Mutating a nanobody against a Micromonosporaceae transcriptional regulator

A histidine, able both to pack and to hydrogen-bond, stands beside the leucines of a helix in the target, a transcriptional regulator from Micromonosporaceae. The binder is a nanobody. All structures and effects on binding described here are computational predictions, not measurements.

Target sequence: MSEPDGFNRIIHSAGRLRVCAALSAAAEVEFSVLQNNVGLSASALSKQVHVLLDAGYVSQQRDPVDSRRIWLSLTGAGQAAYRGHLAALHAITGTDPTRQG

Starting nanobody: QVQLVESGGGSVQAGGSLRLSCAASGRTLDILAMAWFRQAPGKERENVAVIFVFEGITYYAESVKGRFTISRDNAKNTVYLQMNSLKPEDTAVYYCAALVFSGDSEDDHSWALYWGQGTQVTVSS

Numbering is sequential along each chain, without an antibody scheme. The histidine is target His90, and its helical neighbours include Leu86, Leu89, Ile92 and Thr93. The site also takes in the target's His12 loop and the helix bearing Leu17, Arg18 and Ala21. Each step mutates the baseline, the best nanobody so far, whose binding loops are CDR1, CDR2 and CDR3.

Step 1. Does Leu32Gln tend to improve or spoil predicted binding? Result: It tends to spoil it. In CDR1, Leu32 rests against target Leu17, whereas the variant cannot be placed reliably. A polar amide probably makes a poor partner for that leucine.

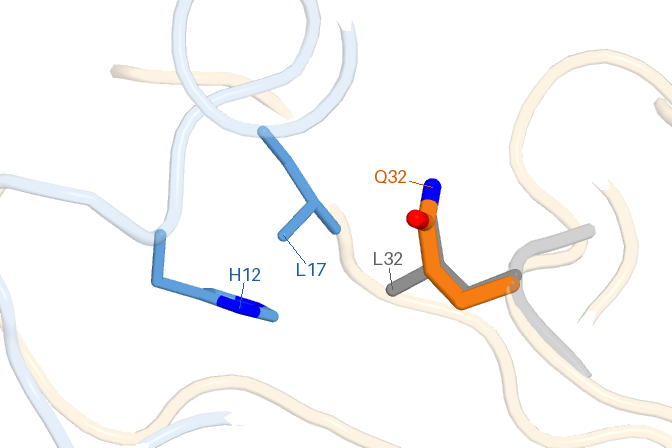
Leu32Gln laid onto the earlier pose, with the old side chain gray, the new one orange, and target His12 and Leu17 blue. Each close-up shows one of several predicted models, with close polar atoms joined by dashes; a bond that most other predictions lack is treated as absent in the text.

Step 2. Is Leu32Ser + Tyr59Asp a stronger predicted binder than the baseline? Result: No, weaker. The original residues meet target Leu17 and His90 respectively, and the variant's pose is uncertain. Small polar replacements may remove useful packing at either site.

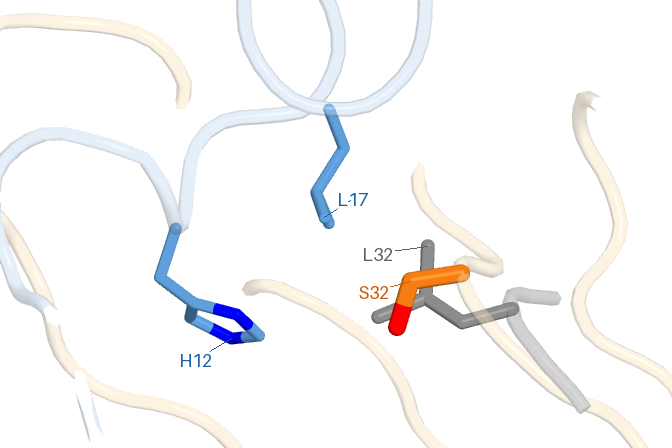
Leu32Ser beside target His12 and Leu17.

Step 3. After Tyr59Met + Asp107Ser + Leu113Asp, does predicted binding go down? Result: Yes, it goes down. Binder Tyr59 lies against target His90, binder Leu113 grazes target Ile92, and binder Asp107 has no lasting partner. No dependable pose emerges; losing the ring or adding charge near target Ile92 could be responsible.

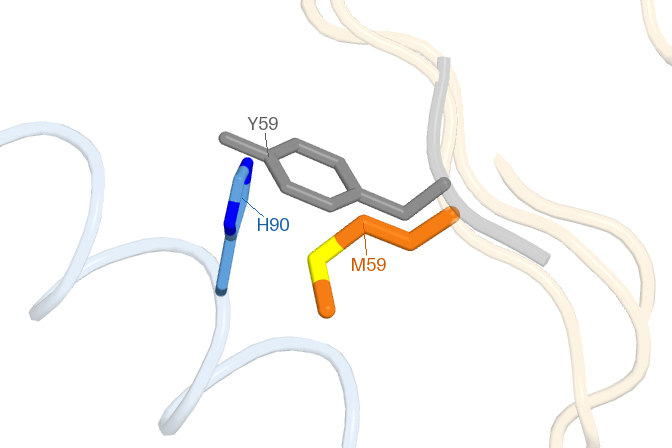
Tyr59Met beside target His90.

Step 4. Does Tyr59Leu + Asp108Ala + Trp111Tyr sacrifice binding strength? Result: Yes, predicted strength is sacrificed. In CDR3, Trp111 spans target Met1, Phe7 and Ile92, while binder Asp108 only brushes target His12. The new contacts are unresolved, but a smaller ring at 111 and none at 59 may cover less surface.

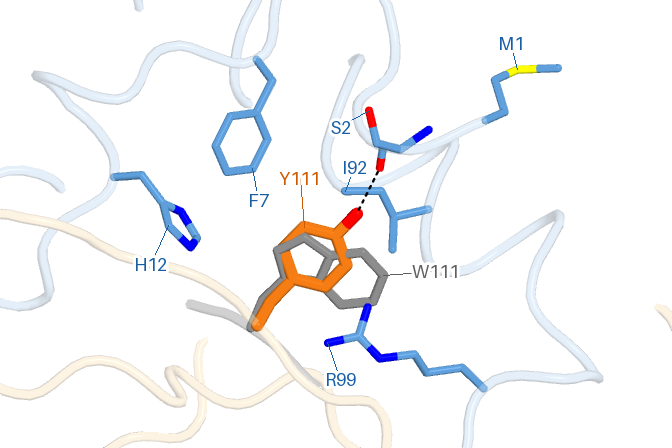
Trp111Tyr among target Met1, Phe7 and Ile92.

Step 5. Is Leu29Ile + Leu32Pro a help, a hindrance, or neither for predicted binding? Result: Neither, really. Proline keeps the nonpolar contact with target Leu17, which binder Phe54 now joins. Hydrogen bonds to target Arg18 and His12 disappear, while binder Arg45 gains one to the backbone of target Pro97. These changes may cancel, and the baseline stays.

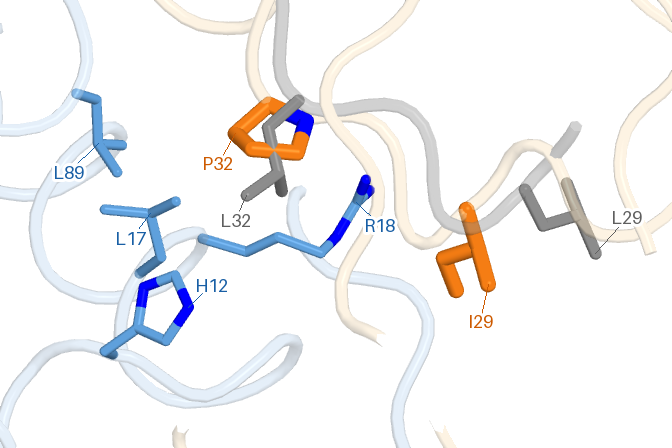
Leu29Ile + Leu32Pro near target Leu17 and Arg18.

Step 6. Does Leu99Thr + Phe101Tyr + Asp108Thr tend to improve or spoil modelled binding? Result: It tends to spoil it. Binder Leu99 contacts target Leu89 and Thr93, and binder Phe101 covers target His12, Ser13 and Ala14. Added polarity may disturb these CDR3 contacts, though there is no trustworthy pose to check.

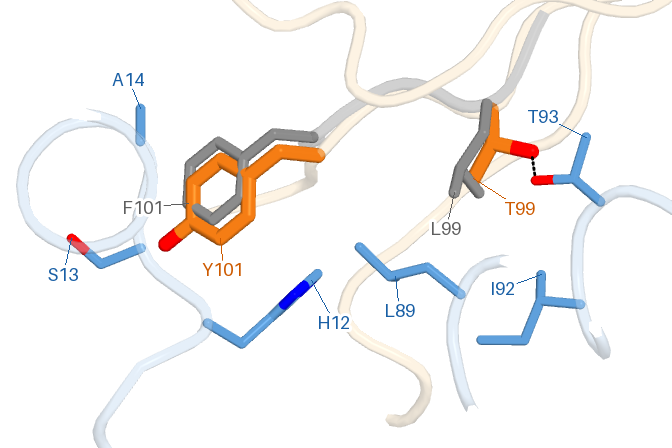
Leu99Thr + Phe101Tyr near target His12, Ala14, Leu89 and Thr93.

Step 7. Is the Ala33Leu variant predicted to bind more strongly than the baseline? Result: Yes, more strongly. This CDR1 alanine scarcely reaches target Thr93, whereas leucine sits against both Leu89 and Thr93, apparently filling spare room. Although binder Trp111 loses target Met1, this becomes the baseline.

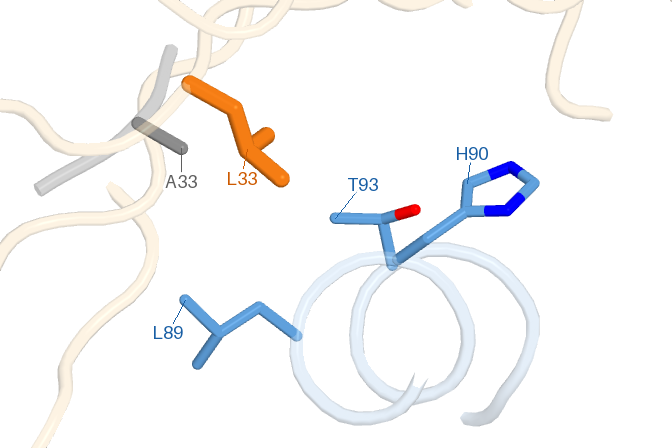
Ala33Leu beside target Leu89, His90 and Thr93.

Step 8. After Leu33Arg + Tyr59Phe, does predicted binding go down? Result: Yes, sharply. No reliable arrangement is found. Arginine probably fits poorly where leucine met target Leu89 and Thr93, being long and charged, though losing the tyrosine hydroxyl near target His90 may contribute.

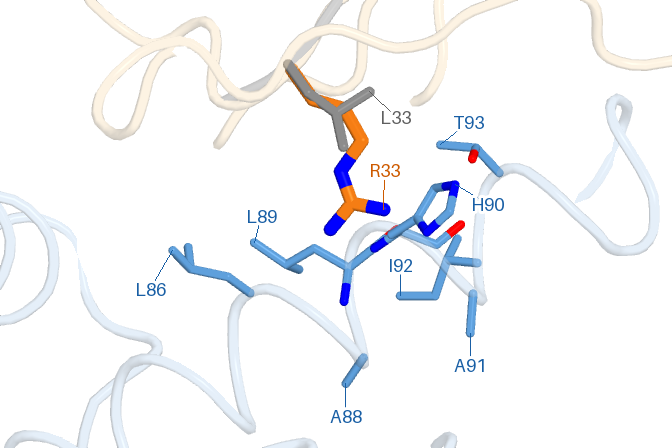
Leu33Arg laid onto the earlier pose, near target Leu89, His90 and Thr93.

Step 9. Does Phe101Thr + Glu106Tyr + Trp111Glu sacrifice binding strength? Result: Yes, computed strength is sacrificed. Threonine only skims target His12 and Ala14, and tyrosine loses glutamate's hydrogen bond to target Gln48. Binder Glu111 hardly reaches target Phe7 and Ile92, which tryptophan covered. Any of these losses could matter.

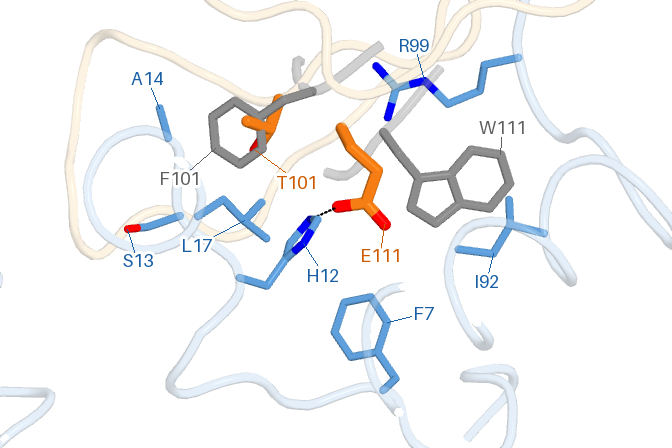
Phe101Thr + Trp111Glu near target Phe7, His12, Ala14 and Ile92.

Step 10. Is Val50Tyr a help, a hindrance, or neither for predicted binding? Result: A hindrance. In CDR2, tyrosine retains valine's packing against target His90 and adds a hydrogen bond to it, so the contacts do not explain the decline.

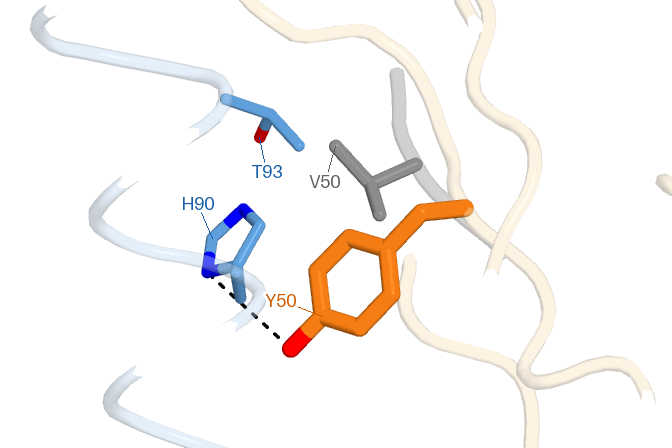
Val50Tyr beside target His90 and Thr93.

Step 11. Does Phe52His + Tyr59Arg + Phe101Asn tend to improve or spoil predicted binding? Result: It spoils it badly. The original rings meet target Leu86 and Leu89, His90, and the His12 loop respectively. The variant's placement is unclear, but more polar residues plausibly undermine packing across the site.

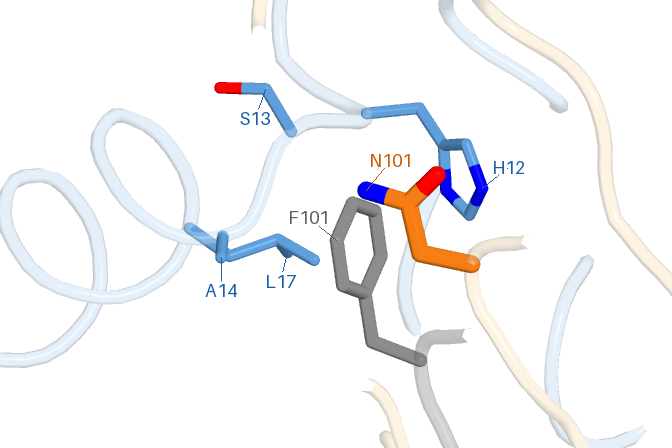
Phe101Asn near target His12, Ser13, Ala14 and Leu17.

Step 12. Is Leu32Ile + Glu55Val + Ser110Gly a stronger predicted binder than the baseline? Result: Yes, stronger. Binder residue 32 moves from target Leu89, its partner in this baseline, to Leu17, which binder Phe54 also gains. Valine gives up glutamate's hydrogen bond to target Tyr82 and lightly touches target Ala21. Glycine keeps the backbone hydrogen bond to target His12. No mutation can be credited alone, and all carry forward.

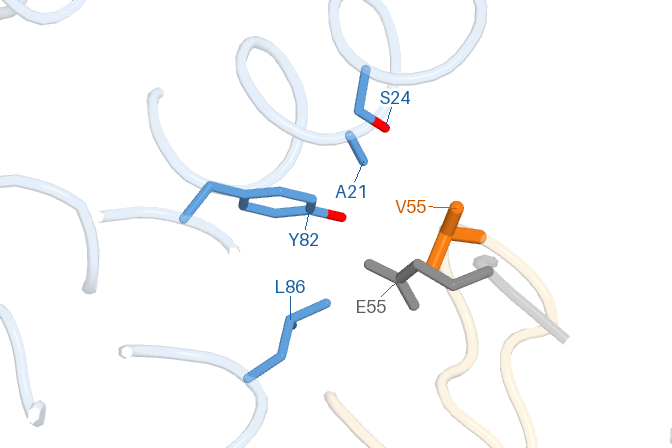
Glu55Val near target Ala21, Ser24, Tyr82 and Leu86.

Step 13. After Ile32Val + Phe54Leu + Ser102Tyr, does modelled binding go down? Result: Yes, a long way. The pose shifts: binder residues 32 and 54 leave target Leu17, binder Phe101 loses target Ser13 and Ala14, and the new tyrosine finds no steady partner. The ring at 54 may have helped orient the nanobody.

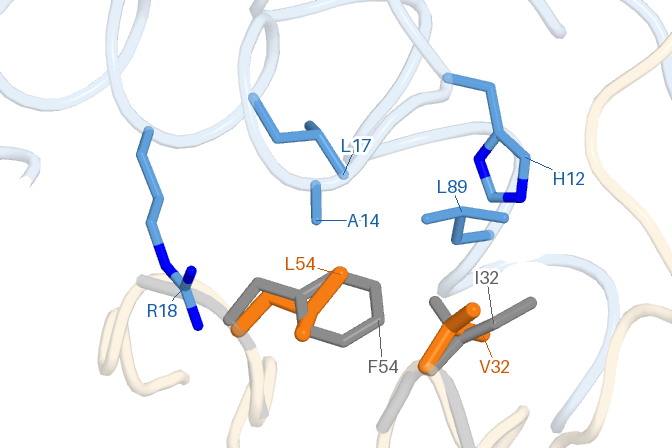
Ile32Val + Phe54Leu near target His12, Leu17 and Arg18, with the old binder laid onto the new pose.

Step 14. Does Val53Ile + Leu99Ile + Leu113Ile sacrifice binding strength? Result: No, predicted strength improves. Binder residue 99 switches from target Leu89 to Ile92, which binder Ile113 grazes; binder residue 53 still lacks a consistent contact. Binder Asn47 and Val50 gain target Thr93, and binder Trp111 gains target Glu3. Reshaped nonpolar side chains may improve the fit, and the set joins the baseline.

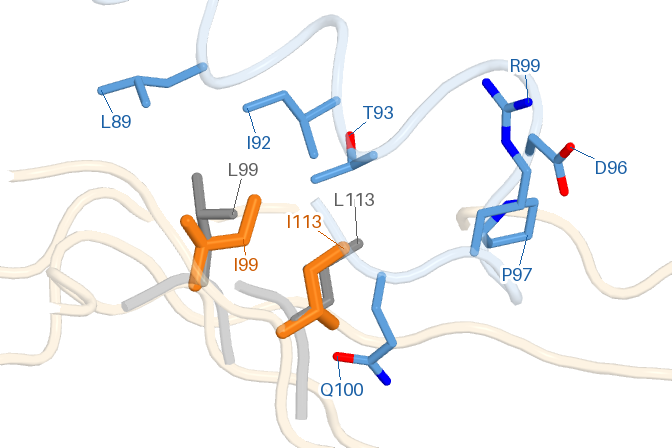
Leu99Ile + Leu113Ile near target Leu89, Ile92 and Gln100.

Step 15. Is Leu33Glu + Phe101Leu a help, a hindrance, or neither for predicted binding? Result: A hindrance. Glutamate trades packing against target Leu89 for a hydrogen bond to Thr93. Binder Leu101 keeps target His12 and Ala14 but loses Ser13 and Leu17. The new bond may not repay the cost of burying a charge.

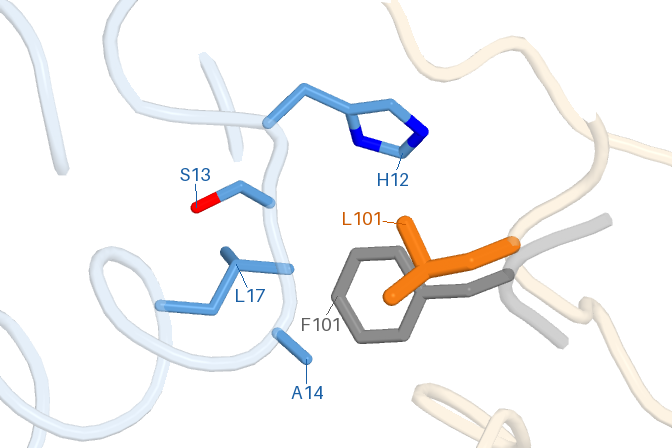
Phe101Leu near target His12, Ser13, Ala14 and Leu17.

Step 16. Does Ile32Val + Phe101Leu tend to improve or spoil predicted binding? Result: It tends to improve it. Valine holds target Leu17, leucine covers target His12, Ser13 and Ala14, and binder Val55 settles against target Ala21. Both mutations are kept. Each appeared in a weaker variant, which suggests that their companions in steps 13 and 15 drove those losses.

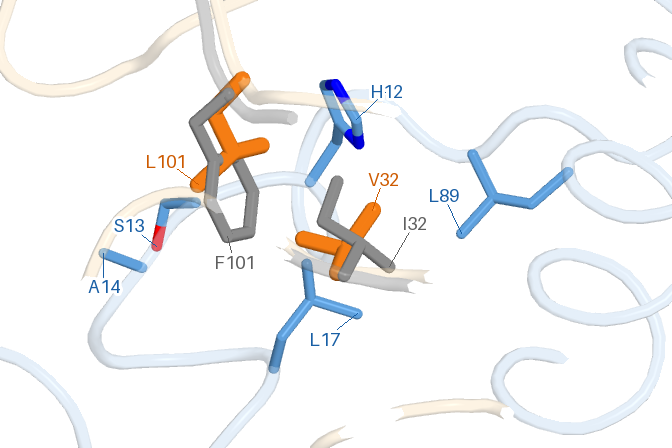
Ile32Val + Phe101Leu near target His12, Ser13, Ala14 and Leu17.

Step 17. Is Tyr59His + Trp111Met a stronger predicted binder than the baseline? Result: No, far weaker. Histidine still meets target His90. Methionine retains target Phe7 and Ile92 but loses Glu3, Pro4 and the backbone hydrogen bond with target Gly101. Tryptophan's breadth seems important, although its effect is not isolated.

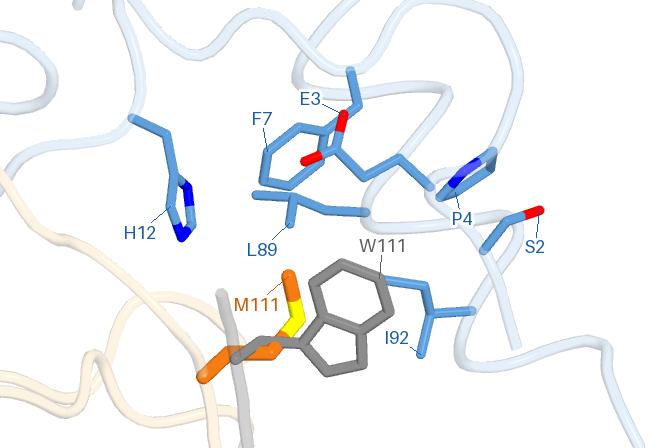
Trp111Met among target Glu3, Pro4, Phe7 and Ile92.

The best design comes from step 16 and carries Leu32Val + Ala33Leu + Val53Ile + Glu55Val + Leu99Ile + Phe101Leu + Ser110Gly + Leu113Ile. Its interface is confidently modelled, and its predicted binding is far better than the starting nanobody's.

Final sequence: QVQLVESGGGSVQAGGSLRLSCAASGRTLDIVLMAWFRQAPGKERENVAVIFIFVGITYYAESVKGRFTISRDNAKNTVYLQMNSLKPEDTAVYYCAAIVLSGDSEDDHGWAIYWGQGTQVTVSS

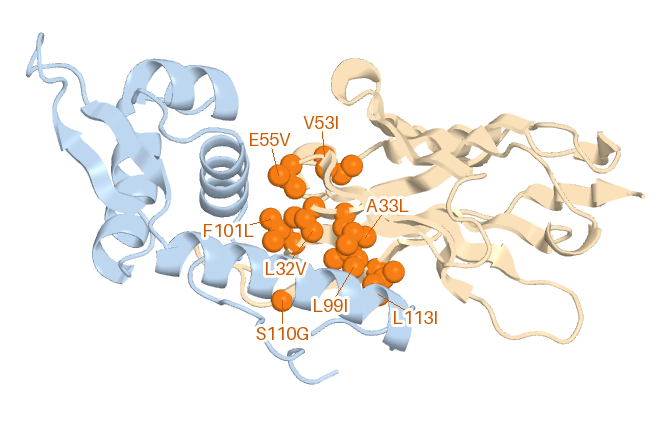
The final complex, with the target pale blue, the binder pale orange and side chains that differ from the start as orange spheres.

The predictions favor nonpolar coverage of the target's helices. Binder Leu33, the only gain isolated by a single mutation, covers target Leu89 and Thr93. Binder Val50, Phe52 and Tyr59 surround target His90, binder Ile99 and Ile113 meet target Ile92, and an aliphatic residue at binder position 32 joins Phe54 against target Leu17. For the target's loops, they favor leucine or phenylalanine at binder position 101 and a broad tryptophan at 111.

They disfavor polar residues at binder position 32, charge at 33 and tyrosine at 50. Replacing binder Phe54, Tyr59 or Trp111 also looks risky, although each was changed only in combination. Against this target, well-fitted packing appears to count for more than an extra side-chain hydrogen bond.